# Fitting a nanobody to the loops of a DUF4878 protein

How does a binder grip a surface made mostly of loops, where prolines, a tyrosine and a leucine lie among charged side chains and exposed backbone? It has to cover the nonpolar groups without stranding the polar ones, which need new partners once water is pushed aside. That was the problem posed by this site on a DUF4878 domain-containing protein from Bacillales.

The target sequence: MKRLVTVLLGTIWLAGCGSSGPAVEELDRVPREVEEAIETEHSLQMIDNGTASYLVFRTYLSVKPEFETRGSTLIIDLKEAPPKSDQIKTHVYKVETDWKLDTIETRINGEPAPFAVITSI

The starting nanobody: QVQLQESGGGLVQAGGSLRLSCAASRSISSLSAMNWYRQPPGMQRELVATILNGGETDYADSVKGRFTISRDRARNTVYLQMNSLKPEDTGVYYCNAYSYYGGVTPNEQYWGQGTQVTVSS

Predicted starting complex, target first:
């Protein structure tokens, strides 16, 4: 019904220069050292191991992530969608970092969201 | 902490209608979603309908076109309008809600005590 915004956002993704930006991947299997650092009492956490950043998002809802690079900022928008079950899910996104990326900005449903915890391992 | 209380269940003939209500003990504007689940006799609890904070709704295939989820933010209440009821819709109906705030508070799940719906042939 109110899906016209989605079509407009699709045209923005054609801006081109982001094709060589940081790789972002949702992990099916989380490295042990990352998994052990997850603090389950929080919904949004960043874990950094020096070569990658792991964005951890825990929610009962489904998630359709959207990614955008603006200059040296990576914007990760975690769009929540209707749940598939009554179980909380832990979503882990690996962001390969390099010298081009100064900032990771996280949003939940379009709104800026602060990390509850940032953990170095 | 959110307390949820269902009402409006009862005995109804097949083809009839019922409207369930779920009153929340505080503002539903702070909830990421409100849901209706049901547990048929001898079966696992299943998701029936969802309304997200932003207003998007979703339904189980078995109830699409017959059930409508809605809300009244001023009364902190979510409704399930159930039309064209079938004996297969018999079960305990539970109100369920999720709360979160962008990494500050853990995702929490709240359940009501349930209301019985019985559809006779």
């Amino acid at each position: 019904m109110k899906r016209l915004v989605t079509v407009l956002l699709g045209t923005i993704w054609l801006a081109g220069c982001g094709s060589s930006g940081p790789a972002v991947e949702e992990l099916d299997r989380v490295p042990r050292e990352v998994e052990e650092a997850i603090e389950t009492e929080h919904s949004l956490q960043m874990i950094d191991n020096g070569t990658a950043s792991y964005l951890v998002f825990r929610t009962y809802l489904s998630v359709k992530p959207e990614f955008e690079t603006r200059g040296s900022t990576l914007i990760i928008d975690l769009k929540e969608a209707p749940p598939k079950s009554d179980q909380i899910k832990t979503h882990v996104y690996k962001v390969e970092t390099d010298w081009k990326l100064d900032t990771i900005e996280t949003r939940i449903n379009g709104e800026p969201a602060p990390f509850a915890v940032i953990t170095s391992i | 902490q959110v307390q949820l209380q269902e009402s409006g269940g009862g005995l109804v003939q097949a083809g009839g209608s019922l409207r369930l209500s779920c009153a929340a003990s505080r503002s539903i504007s702070s909830l990421s979603a409100m849901n209706w689940y049901r547990q048929p006799p001898g079966m696992q609890r299943e998701l029936v309908a969802t309304i997200l904070n932003g207003g998007e709704t979703d339904y189980a295939d078995s109830v699409k076109g017959r059930f409508t989820i809605s809300r009244d933010r001023a009364r902190n209440t979510v409704y399930l309008q159930m039309n064209s009821l079938k004996p297969e819709d018999t079960g305990v109906y539970y109100c369920n809600a999720y709360s979160y705030y962008g990494g500050v508070t853990p995702n929490e799940q709240y359940w009501g005590q349930g209301t019985q719906v019985t559809v006779s042939s």

All structures and binding outcomes here came from computation, and none was measured. Residues are numbered sequentially along each chain, without an antibody numbering scheme.

In the starting model, the nanobody's framework held one target loop: R45 formed a salt bridge with target D86, Y37 and W111 packed around that aspartate, and Y37 hydrogen-bonded to the backbone of target S85. CDR2 covered target A81, P82 and P83, while CDR3 reached across target Y60 and L61 to E41 and H42. Each round applied substitutions to the running best, initially this nanobody.

## Round 1: L52→F + D58→T + G103→D + E108→D

With these substitutions, predicted affinity fell, and the starting design stayed. In CDR2, L52 had rested against target A81 and P82, and D58 against P82, whereas the two CDR3 residues had only grazed the target. The variant could not be placed reliably. Phenylalanine may have crowded the proline, but no single substitution could be blamed.

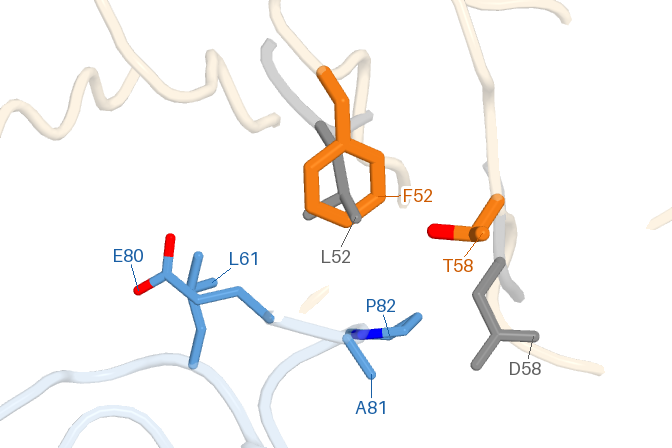
L52→F and D58→T near target L61, E80, A81 and P82, with old side chains gray, new ones orange and target residues blue. Only one of the repeated predictions is pictured each time, with dashes for its possible hydrogen bonds; some don't hold up in repeat predictions, and the text doesn't count them.

## Round 2: G103→D + N107→A

This CDR3 pair was expected to help and became the running best. N107 had hydrogen-bonded to the backbone of target R58 and leaned on Y60; alanine gave up the bond but kept the ring contact. D103 found no lasting partner, while binder Y101 gained contact with target A113. The asparagine's bond was apparently dispensable, perhaps because it scarcely repaid the cost of shedding water.

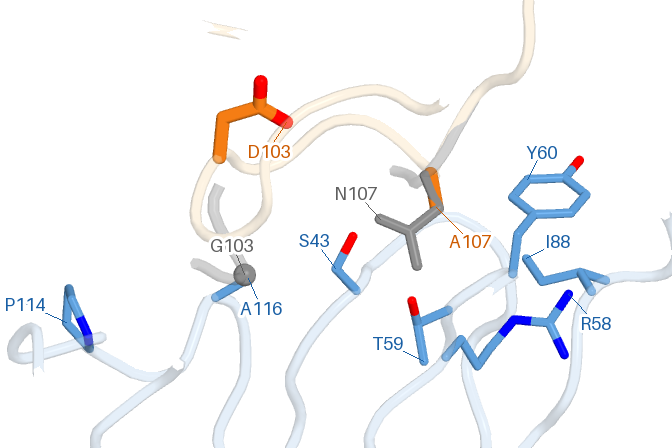
N107→A and G103→D with target S43, R58, Y60, P114 and A116.

## Round 3: S32→Q + T50→A + D58→S + D103→N

Predicted affinity fell with this set, which was dropped. Binder T50 had covered target P82 and P83, with D58 also against P82, while S32 and D103 had offered little contact. No dependable pose emerged, so it is only an inference that shorter CDR2 side chains left the prolines poorly covered.

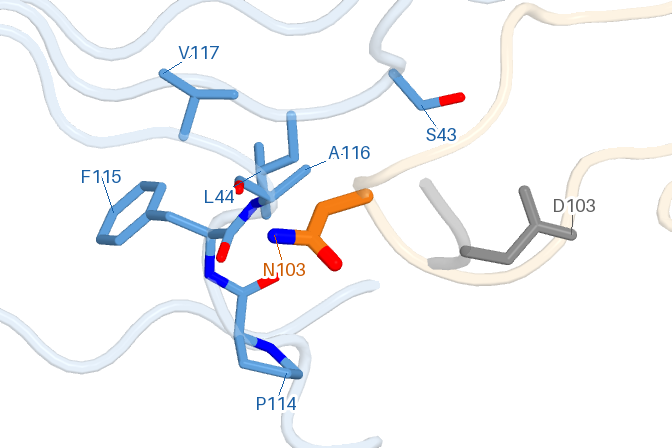
D103→N, laid onto the earlier design's pose, near target S43, L44, P114 and A116.

## Round 4: V104→G + P106→V

Together these were expected to hurt badly, and the running best stood. In CDR3, V104 had brushed target E41, H42 and A116, and P106 had sat against E41. Adding glycine and removing proline generally loosens a loop, but the variant's position was too uncertain for contacts to explain the loss.

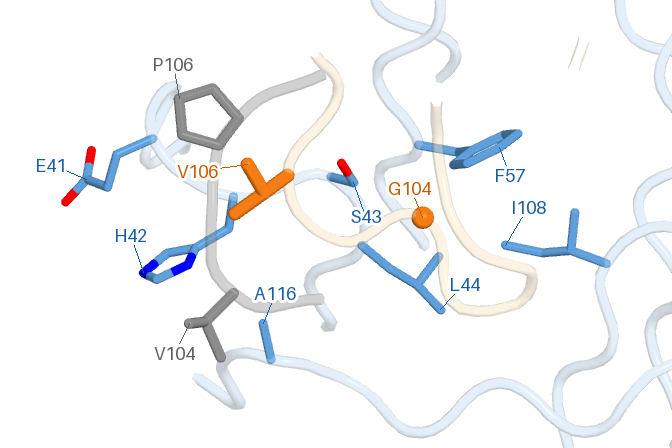
P106→V and V104→G, laid onto the earlier design's pose, near target E41, H42, S43 and A116.

## Round 5: S32→A + V104→G + T105→R + P106→V

Predicted affinity rose, and all four substitutions were carried forward. G104 now made a backbone-to-backbone hydrogen bond with target S43. V106 did the same with target E41 and packed against E41 and R58. Unlike proline, valine has a backbone NH to donate, and glycine's flexibility may have let the chains approach. Binder Y101 exchanged its contact with target A113 for hydrogen bonds to T59 and E80, while binder A33 lost target L61.

The substitutions at 104 and 106 had just fared badly by themselves, so the difference lay with S32→A, T105→R or both. Yet A32 and R105 only skimmed the target, and their contacts did not explain the rescue.

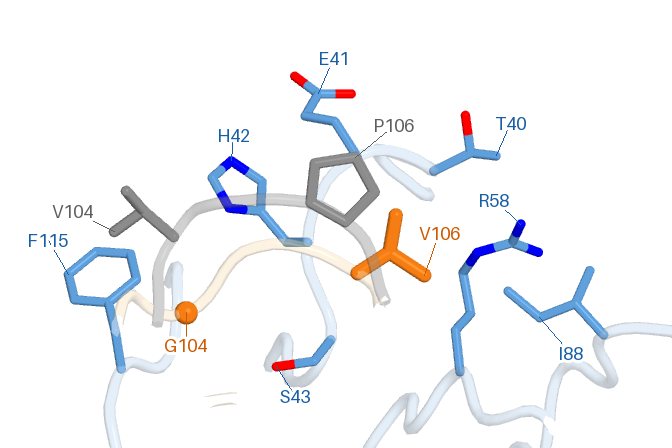
P106→V and V104→G beside target E41, H42, S43 and R58.

## Round 6: L52→Q + V106→I

Predicted affinity fell sharply, and neither substitution was kept. Binder L52 had touched target L61, A81 and P82, a nonpolar patch probably less suited to glutamine's amide. Isoleucine added bulk where V106 had paired with the backbone of target E41. Either could have mattered, and there was no trustworthy pose to separate them.

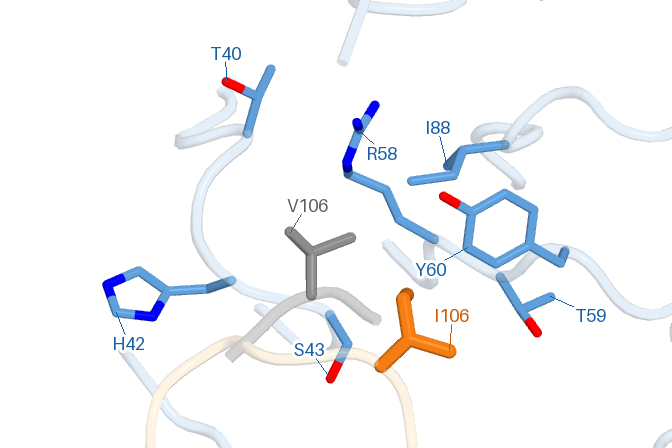
V106→I among target T40, H42, S43, R58 and I88.

## Round 7: N35→I + Q109→A

These substitutions were expected to help, giving a new running best. In CDR1, N35 had hardly reached target P83, whereas isoleucine packed against it, a natural match for proline's hydrocarbon ring. In CDR3, alanine preserved the contact Q109 had made with target Y60. Replacing amides beside these rings plausibly helped, even though binder Y98 lost its contact with target P83, and binder Y101 with target S43.

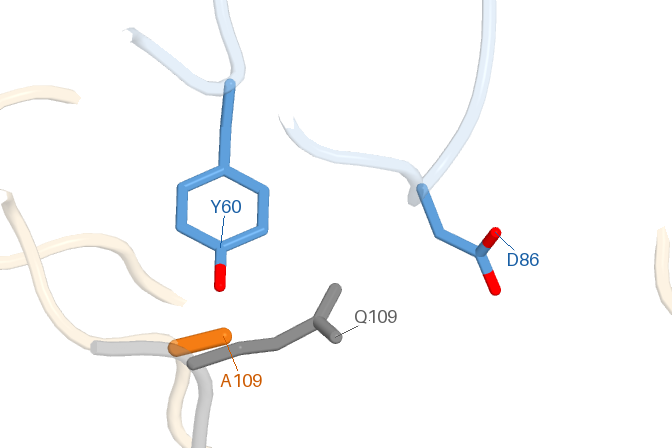
Q109→A with target Y60 and D86.

## Round 8: D58→T + Y101→W

Here predicted affinity fell, so the pair was set aside. Threonine met target P82 as aspartate had. In CDR3, Y101 had by now no stable partner, and tryptophan reached target S43, I108 and A113. Meanwhile binder T50 lost target P83. That loss may have outweighed the tryptophan's packing; new contacts alone did not guarantee a better prediction.

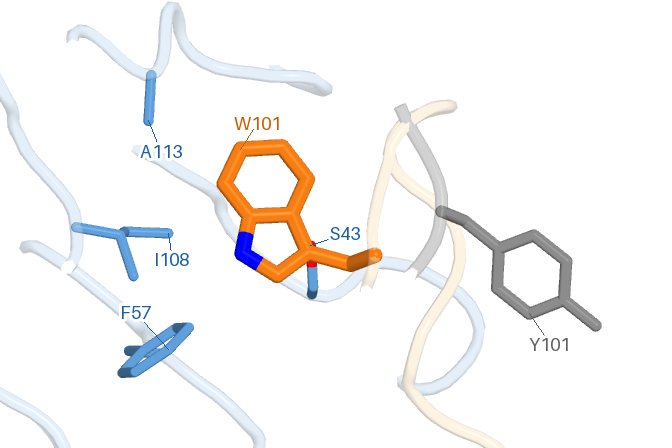
Y101→W with target S43, F57, I108 and A113.

## Round 9: T50→M + G104→I

A steep fall in predicted affinity left the running best unchanged. Binder T50 had lain against target P82 and P83, and G104 had hydrogen-bonded to target S43. The model settled on no clear arrangement, but methionine may have been too long for its place, or isoleucine may have strained the CDR3 loop.

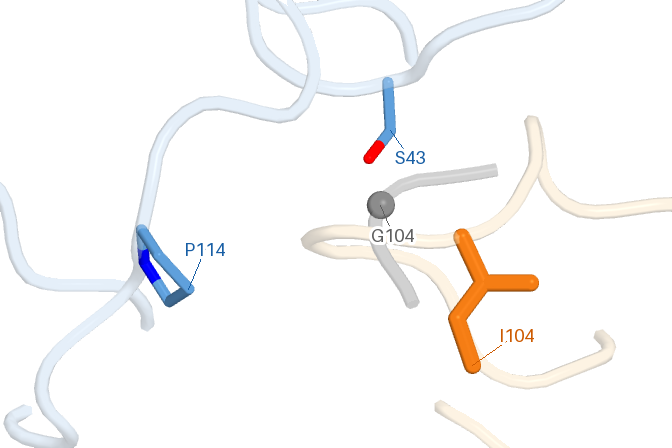
G104→I near target S43 and P114.

## Round 10: T50→Q + A107→P

This combination was expected to hurt greatly and was discarded. Glutamine put a longer polar side chain where T50 had met the target's prolines. Replacing A107, which had touched target Y60, with proline restricted the backbone right beside V106. Both are plausible causes, though neither could be checked against a reliable pose.

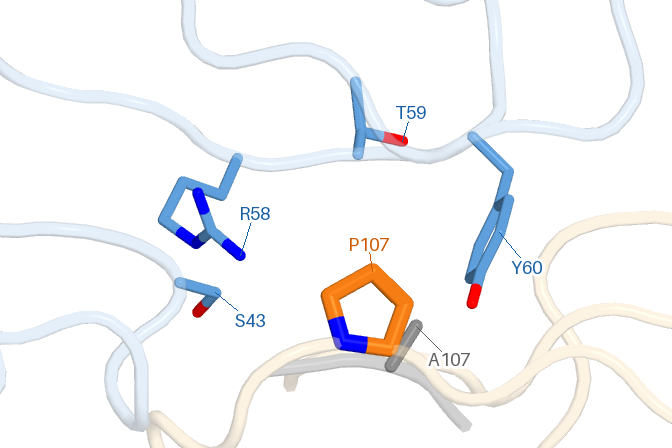
A107→P near target S43, R58, T59 and Y60.

## Round 11: Y98→G + R105→T

Predicted affinity dropped a long way, and the running best held. In CDR3, Y98 had covered target Y60 and L61, which glycine scarcely reached. Position 105 stayed in marginal contact with target E41 and S43. Lost packing at 98 seemed the likelier cause, and new contacts from binder Y101 to target N109 and binder V106 to target H42 did not compensate.

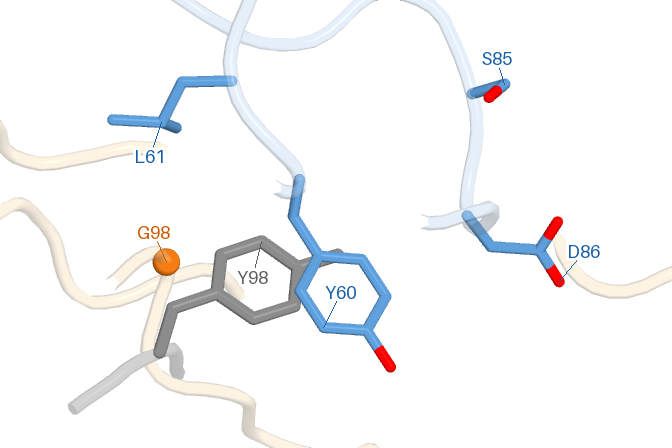
Y98→G with target Y60, L61, S85 and D86.

## Round 12: T50→F + L52→F + E56→W + Y101→D

These four were expected to hurt severely, and none was retained. Binder T50, L52 and E56 had all converged on target P82, while Y101 had lacked a steady contact. Three large aromatics may have overfilled the space around the proline, although the variant had no well-defined pose.

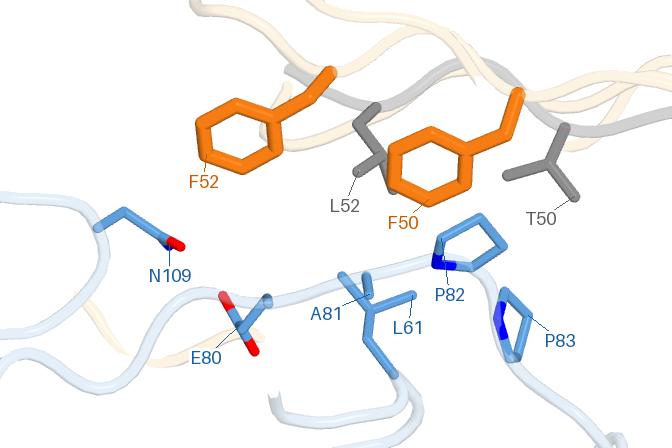
T50→F and L52→F near target L61, A81, P82 and P83.

## Round 13: Y98→I + D103→G

Predicted affinity rose, and this variant became the running best. Isoleucine kept tyrosine's contact with target Y60 while giving up L61. D103 had made no persistent contact, but the restored glycine hydrogen-bonded through its backbone to target S43 and to the backbone of L44.

The same glycine had only grazed the target at the start, so the remodelled loop probably positioned it differently. Its share of the gain could not be separated from that of I98.

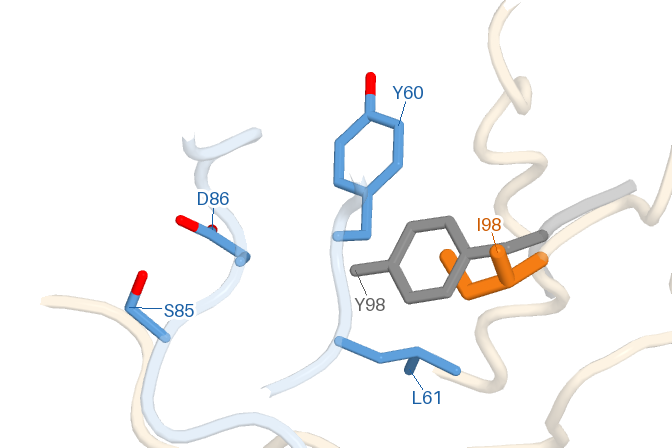
Y98→I with target Y60, L61, S85 and D86.

## Round 14: G54→S + G102→R + G104→V + V106→Q

This set was expected to hurt and was not adopted. Position 54 in CDR2 made no steady contact either way. V104 and Q106 kept their backbone pairing; V104 added packing with target A116, and Q106 reached target I88 and hydrogen-bonded to R58. However, positions 102 and 104 each lost a hydrogen bond to target S43, and binder L52 lost target L61. Those losses may have counted for more than the added side-chain contacts.

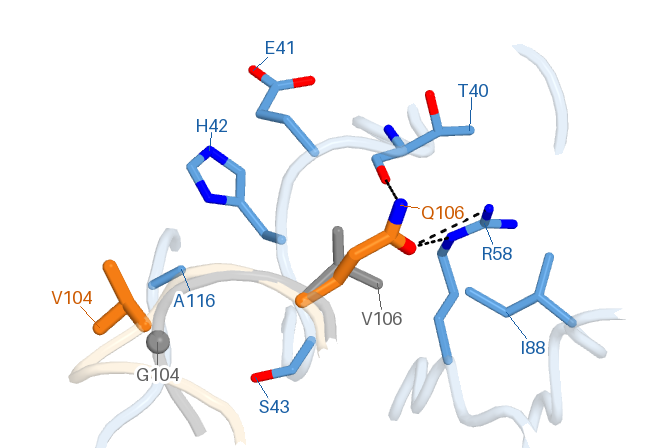
V106→Q and G104→V with target E41, H42, S43, R58, I88 and A116.

## Round 15: I98→Y + R105→G + V106→L + A109→E

Predicted affinity fell heavily, leaving the running best in place. Y98 regained target L61, G105 hydrogen-bonded to target S43, and E109 still touched target Y60. But L106 traded valine's backbone pairing with target E41 for packing against I88. Binder Y37 also lost its bonds to the backbone of target S85 and D86, and binder L52 lost target L61. The broken hydrogen bonds offered a likely explanation, without singling out one substitution.

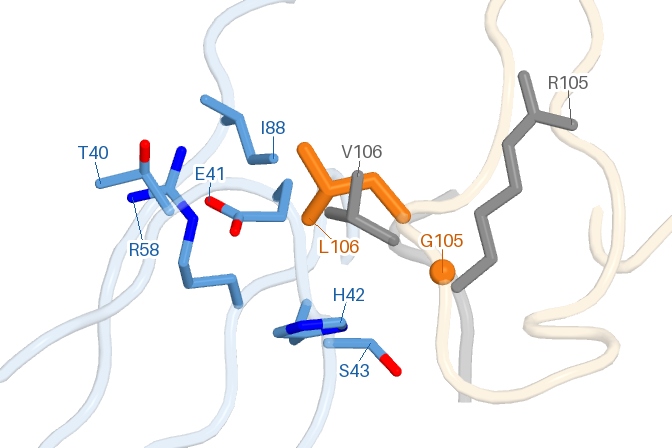
V106→L and R105→G with target E41, H42, S43, R58 and I88.

## The final design and what the predictions favored

The overall best came from round 13 and carried S32→A + N35→I + Y98→I + V104→G + T105→R + P106→V + N107→A + Q109→A. Its predicted affinity was far above the starting design's, and its interface was modelled with confidence.

The final sequence: QVQLQESGGGLVQAGGSLRLSCAASRSISSLAAMIWYRQPPGMQRELVATILNGGETDYADSVKGRFTISRDRARNTVYLQMNSLKPEDTGVYYCNAISYYGGGRVAEAYWGQGTQVTVSS

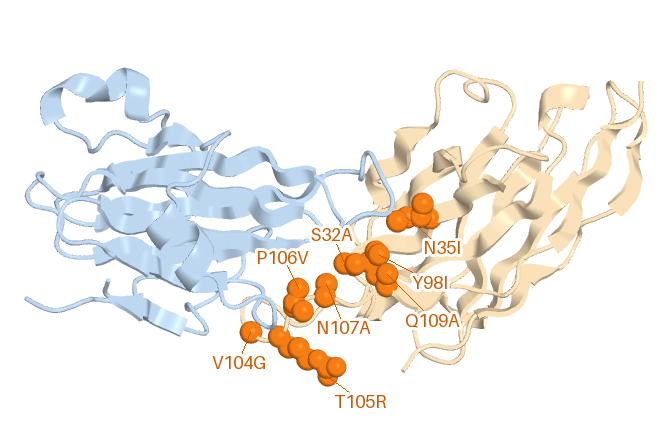
The whole final complex, with the target pale blue, the binder pale orange and side chains that differ from the start as orange spheres.

The predictions favored a CDR3 that met target E41 through L44 with its backbone, using glycines at 102 to 104 and valine at 106. Against target Y60 they favored modest nonpolar side chains, with isoleucine at binder position 98 and alanine at 109, and another alanine nearby at 107. Target L61 and the A81 to P83 stretch were covered by binder A33, I35, L47, T50 and L52, joined by E56 and D58. Framework Y37, R45 and W111 supplied hydrogen bonds, a positive charge and aromatic packing around target D86, though no substitution tested them.

The changes to avoid were bulky or long polar residues at binder positions 50 and 52, removal of the side chain at 98, proline at 107, and larger side chains that cost CDR3 its backbone hydrogen bonds. Each preference came from substitutions made in combination, so each may depend on its neighbors.